Variants of a minibinder against a DUF3243 domain-containing protein

The target is a DUF3243 domain-containing protein: MEHTNGSAETNSKVENKLENMGSEKKDEILSSFEGFKDYLGGKVSLGKKMGLNEEQLANAAQKVGDYLAKKEEPRNREEKLLQELWKSGNEEEQHALSHLLVKLVG

The starting minibinder is: SPVERLARSQDEIDDRLADEGGREIQEAKASGSPEEERRAIDKGLGTLATMLLNALLIMILKAARNQ

A model of the two together, with the target as the first chain:
Amino acid sequence: MEHTNGSAETNSKVENKLENMGSEKKDEILSSFEGFKDYLGGKVSLGKKMGLNEEQLANAAQKVGDYLAKKEEPRNREEKLLQELWKSGNEEEQHALSHLLVKLVG
Amino acid sequence: SPVERLARSQDEIDDRLADEGGREIQEAKASGSPEEERRAIDKGLGTLATMLLNALLIMILKAARNQ
């Protein structure tokens, strides 16, 4: 997949490799986000199966958010923004964000 | 892959814990005791939080493997 050969075809091989690498990177990013949503959504579904209601699911997500805000260094601007929003909010606002996060993955 | 085996193993544990937690919450509700129900729900909530944290760790390990 990553190689084709030939000197007149060298530019064409490089273009094809770059296109394939770009397409693979795009697919990886999209499938990573969908995989993230699916995997966490599966765990939220187990919470629903236990009999936890929406409020209780949000409370669990809030515990996770509280823990990660203390332990995780942001890797990018998006994580930093989420962390700063979490830290800026009061408990009610953090709770509302937890409901949104449950809806996002569930 | 070792990370995929870890994920499947954790998924099996999570499924059993969810089944157990569900039975405990159902039994506590049937007991008629608000204290027992609150306690079972708090335990189930803690179980879910742990499952979410473990899931996030697995996703981090998958991302690190690709770097």

All structures and binding outcomes described here come from computational prediction, not measurement.

(1) In the presence of leucine in place of Ala49, predicted binding to the target appears greatly diminished. The binder's alanine, on its second helix, rests against target Lys63, whereas the variant cannot be placed on the target with confidence. The space there probably suits a methyl group and little more.

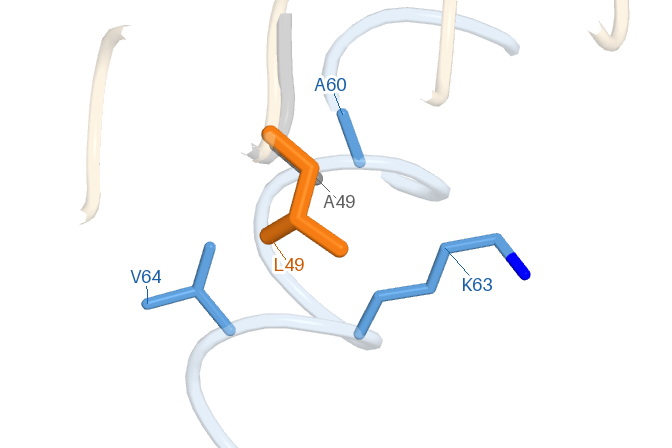
Leucine (orange) in place of Ala49 (gray), overlaid on the earlier pose, with target Ala60, Lys63 and Val64 (blue). Dashes in these pictures mark polar contacts in a single prediction; the description keeps to bonds found in a majority of the models.

(2) With glutamate in place of Asp14 in the binder, the predicted verdict is much weaker binding. The aspartate, on the first helix, forms a salt bridge with target Lys43. Glutamate keeps the charge yet yields no reliable complex, which suggests that side-chain length matters here too.

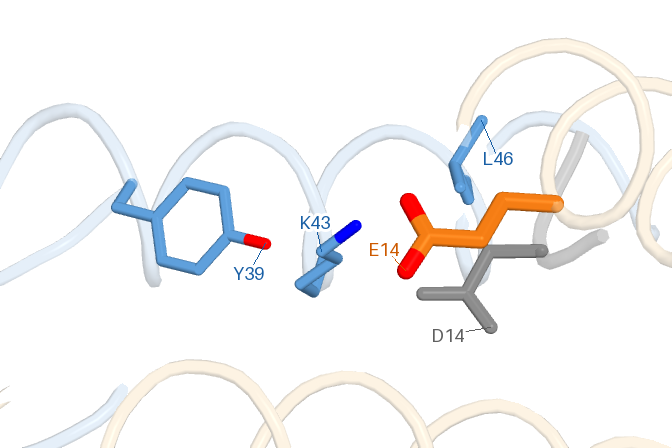
Glutamate in place of Asp14, overlaid on the earlier pose, with target Tyr39, Lys43 and Leu46.

(3) Tyrosine in place of Ile41 on the binder takes predicted binding down from the best design so far. Isoleucine lies against target Gln56; tyrosine keeps that contact and also reaches target Leu52. Further contacts appear elsewhere, so the contacts alone do not explain the loss.

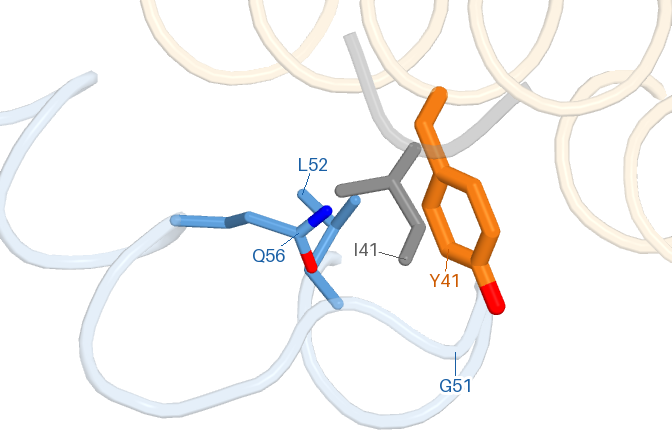
Tyrosine in place of Ile41, with target Gly51, Leu52 and Gln56.

(4) If phenylalanine is put in place of Ala18, binding is expected to be far poorer. This alanine on the binder's first helix meets target Leu46, and the variant has no dependable binding mode. An aromatic ring is probably too bulky where the helices approach so closely.

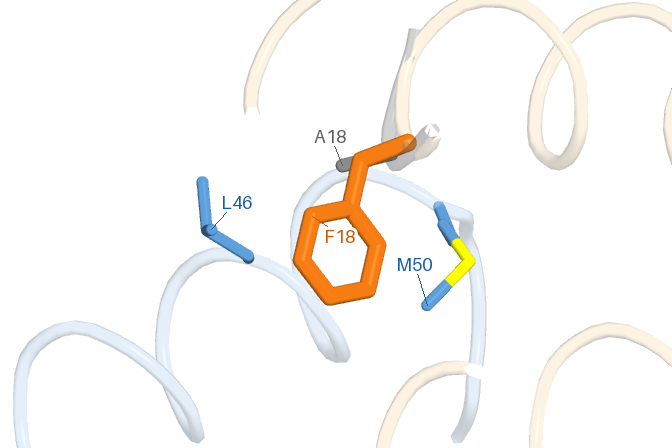
Phenylalanine in place of Ala18, overlaid on the earlier pose, with target Leu46 and Met50.

(5) Given aspartate in place of Leu45 and valine in place of Ala55, the binder is predicted to bind far worse. Its Leu45 covers target Gln56, Asn59 and Ala60, and its Ala55 tucks against target Tyr39 and Lys43. No trustworthy complex emerges for the variant. A buried charge, crowding by valine or both could be responsible.

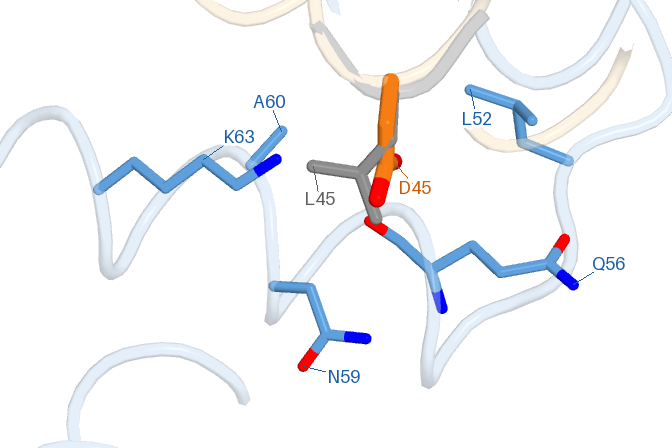
Aspartate in place of Leu45, with target Leu52, Gln56, Asn59, Ala60 and Lys63.

(6) Tyrosine in place of Ala55 seems to hurt predicted binding severely. The alanine fits beside target Tyr39 and Lys43, the same residues that hold binder Asp11. With tyrosine the binder's position becomes uncertain, plausibly because the ring leaves no room for that arrangement.

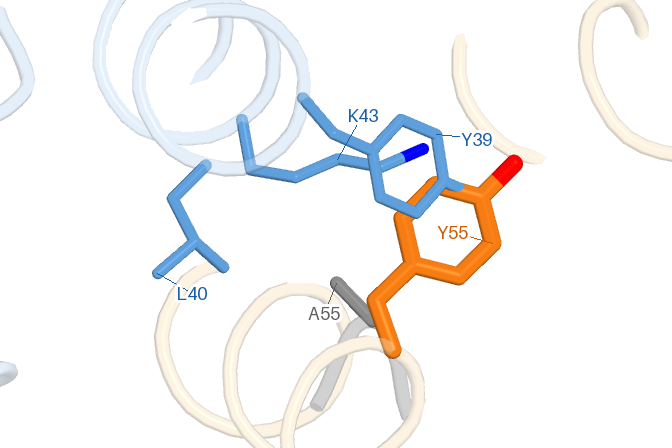
Tyrosine in place of Ala55, overlaid on the earlier pose, with target Tyr39, Leu40 and Lys43.

(7) In the presence of proline in place of Asp11, modelled binding appears sharply diminished. The aspartate leans on target Tyr39, hydrogen-bonds to it and forms a salt bridge with target Lys43. The variant finds no convincing fit, perhaps because proline can make neither polar interaction and also tends to disrupt helices.

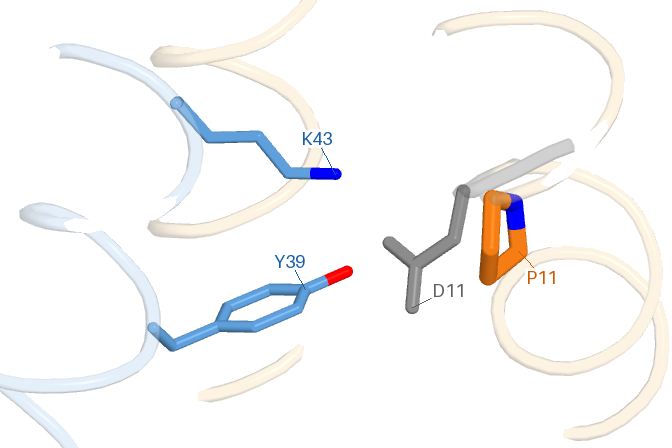
Proline in place of Asp11, overlaid on the earlier pose, with target Tyr39 and Lys43.

(8) With glutamine in place of Lys29 in the binder, predicted binding holds about steady. Lysine only grazes target Gly51, and glutamine has no lasting partner, so there is probably little to lose. A new contact between binder Asn66 and target Glu28 brings no evident benefit, and the mutation is not kept.

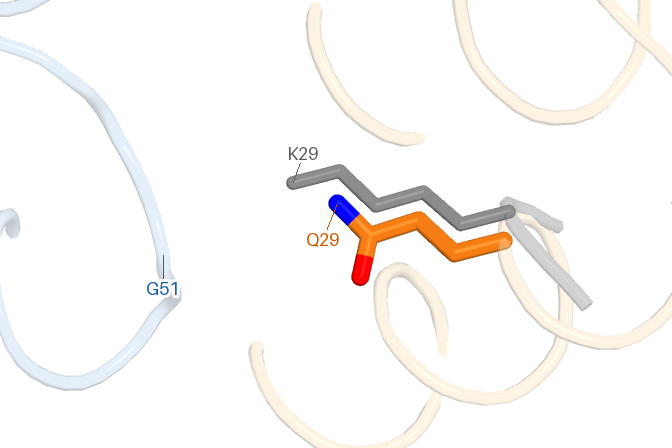
Glutamine in place of Lys29, with target Gly51.

(9) Phenylalanine in place of Leu48 on the binder sends predicted binding far below the best design so far. Leucine nests among target Gly47, Leu52, Leu57 and Ala60. The ring keeps these partners and adds target Val44, but binder Ile41, Leu45 and Ala49 lose their contacts with target Gln56, Asn59 and Lys63, respectively. Despite some gains farther along the second helix, the ring may lever this stretch away.

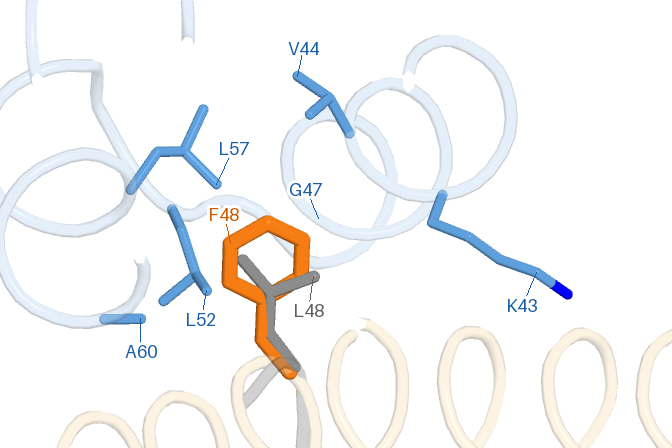
Phenylalanine in place of Leu48, the old binder overlaid on the new pose, with target Lys43, Val44, Gly47, Leu52, Leu57 and Ala60.

(10) If arginine is put in place of Lys29, binding is expected to be comparable. Arginine turns a glancing contact into a hydrogen bond to the backbone of target Gly51, in a loop. Such a peripheral bond may gain little because water competes for it. The starting design remains the best so far.

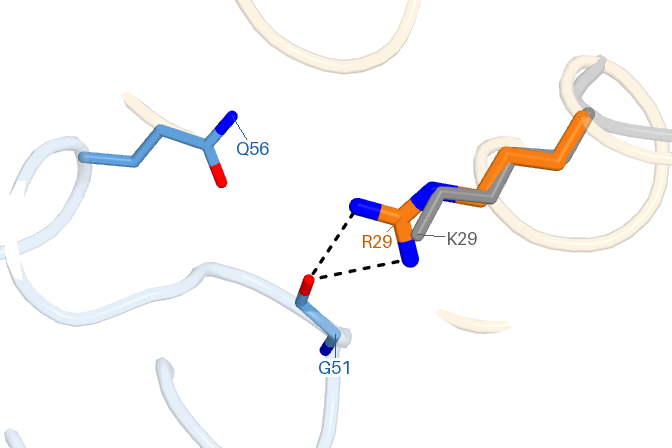
Arginine in place of Lys29, the old binder overlaid on the new pose, with target Gly51 and Gln56.

(11) Given isoleucine in place of Ala18, the binder is predicted to bind much worse. Alanine sits against target Leu46, whereas the variant has no well-defined placement. As with phenylalanine, crowding is a likely cause, here from branching next to the backbone.

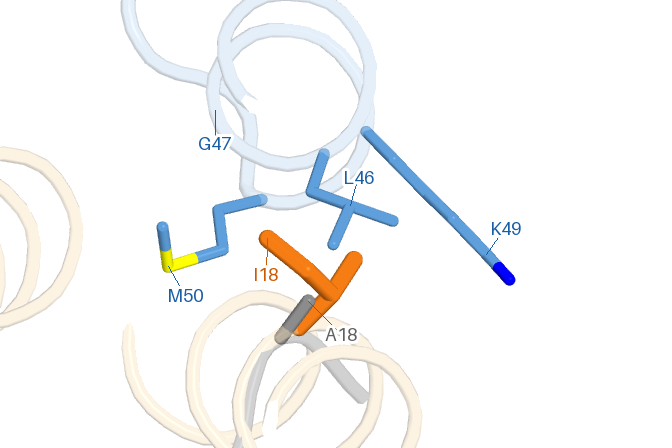
Isoleucine in place of Ala18, overlaid on the earlier pose, with target Leu46, Gly47, Lys49 and Met50.

(12) Isoleucine in place of Leu45 seems to help predicted binding. It retains leucine's contacts with target Gln56, Asn59 and Ala60 and adds target Leu52 and Lys63, while binder Ala49 settles against target Ala60. The two side chains are isomers, so the gain probably comes from shape. This mutation is carried forward.

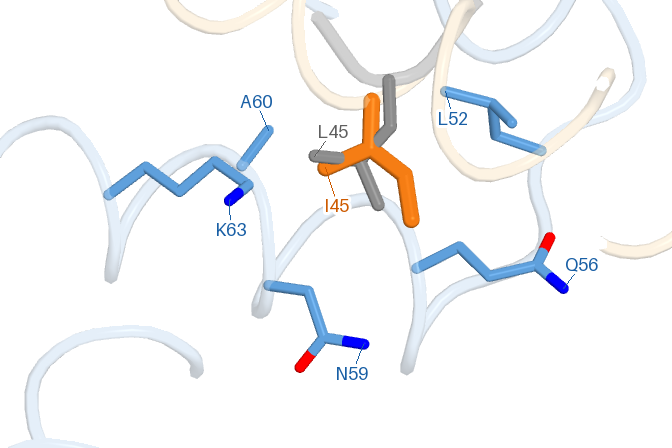
Isoleucine in place of Leu45, with target Leu52, Gln56, Asn59, Ala60 and Lys63.

(13) In the presence of leucine in place of Ala18, computed binding appears diminished relative to the Ile45 design. Leucine extends the contact with target Leu46 to Lys49 and Met50. Binder Asp14 gains packing against target Lys43, but binder Asp11 loses its packing against target Tyr39. Every larger residue tried here does worse than alanine, suggesting that close approach outweighs added surface.

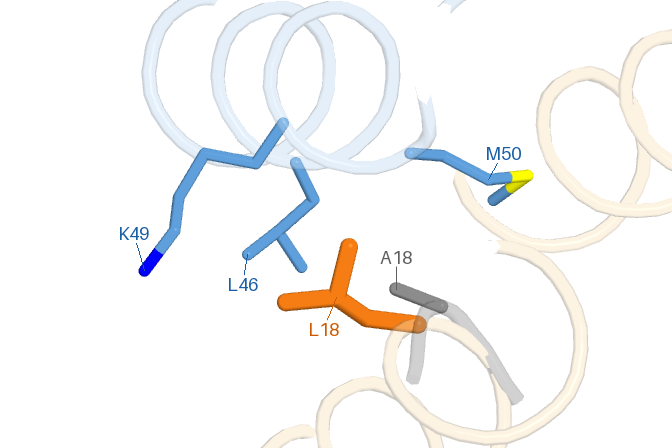
Leucine in place of Ala18, with target Leu46, Lys49 and Met50.

(14) With lysine in place of Gly22 and leucine in place of Ile60, the predicted verdict is roughly unchanged binding. Glycine only brushes target Met50, while lysine lies along target Lys49 and Met50. Leucine keeps isoleucine's contact with target Arg75 but loses Asn76. The mutations may be neutral or may cancel, and neither is kept.

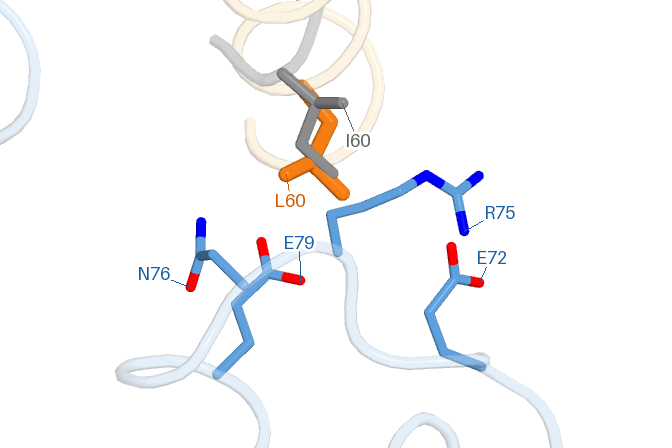
Leucine in place of Ile60, with target Glu72, Arg75, Asn76 and Glu79.

(15) Arginine in place of Ile60 on the binder lifts predicted binding above the best design so far. It still touches target Arg75, and adds salt bridges with target Glu72 and Glu79 and a hydrogen bond to the backbone of target Glu73. These attractions appear to outweigh the like charge of Arg75. Elsewhere, binder Leu53 meets target Leu68, while binder Ile58 parts from target Tyr39. Arg60 is carried forward with Ile45.

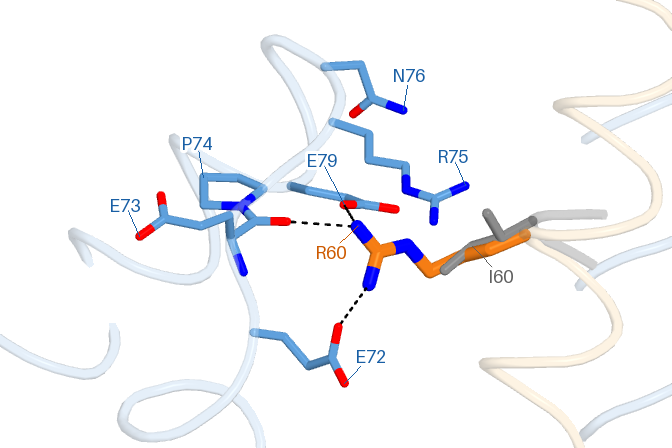
Arginine in place of Ile60, with target Glu72, Glu73, Arg75, Asn76 and Glu79.

(16) If isoleucine is put in place of Leu56 and histidine in place of Leu57 on the binder, binding is expected to be better. Position 56 trades packing against target Leu40 for light contact with target Leu40, Val64 and Leu68. Histidine rests on target Glu72 and hydrogen-bonds to it, where leucine hardly reached. Binder Ile58 regains target Tyr39, and binder Met59 picks up target Leu40. The new bond and the repacking may both contribute, but neither mutation is tested alone. Both are kept.

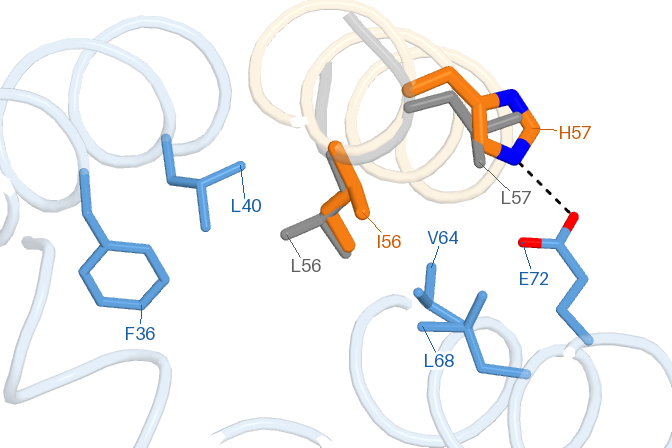
Isoleucine in place of Leu56 and histidine in place of Leu57, with target Phe36, Leu40, Val64, Leu68 and Glu72.

The best design overall carries Ile45, Ile56, His57 and Arg60, has a confidently modelled interface and is predicted to bind far better than the start: SPVERLARSQDEIDDRLADEGGREIQEAKASGSPEEERRAIDKGIGTLATMLLNAIHIMRLKAARNQ

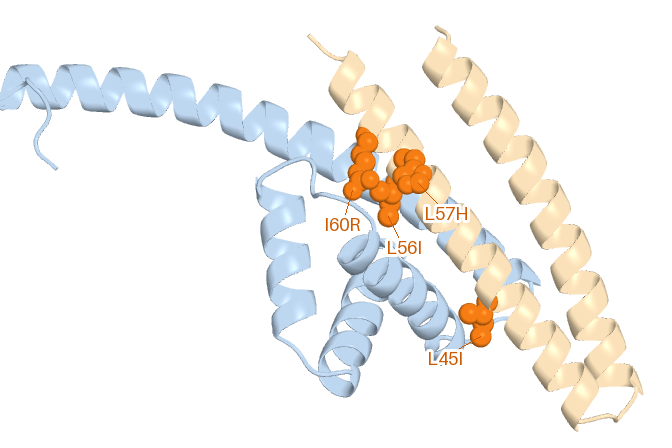
The final complex, with the target pale blue, the binder pale orange and side chains that differ from the start as orange spheres.

Against this target, the predictions favor a largely nonpolar face on the binder's second helix. Binder Ile45 and Leu48 cover the patch around target Leu52 and Ala60, binder Leu52 and Leu53 meet target Val64, Tyr67 and Leu68, and binder Ile58 and Met59 lie around target Tyr39. Complementary charges border this core: binder Asp11 and Asp14 pair with target Lys43, binder Asp19 with target Lys49, and binder Arg60 with target Glu72 and Glu79. Binder His57, also facing Glu72, is favored in combination with Ile56.

The predictions also favor keeping alanine at binder positions 18, 49 and 55, while position 29 tolerates other long polar side chains. They disfavor aromatic rings at 41 and 48, proline at 11, a longer acid at 14 and possibly a charge at 45. A side chain that fits its space tends to fare better than one that merely touches more of the target.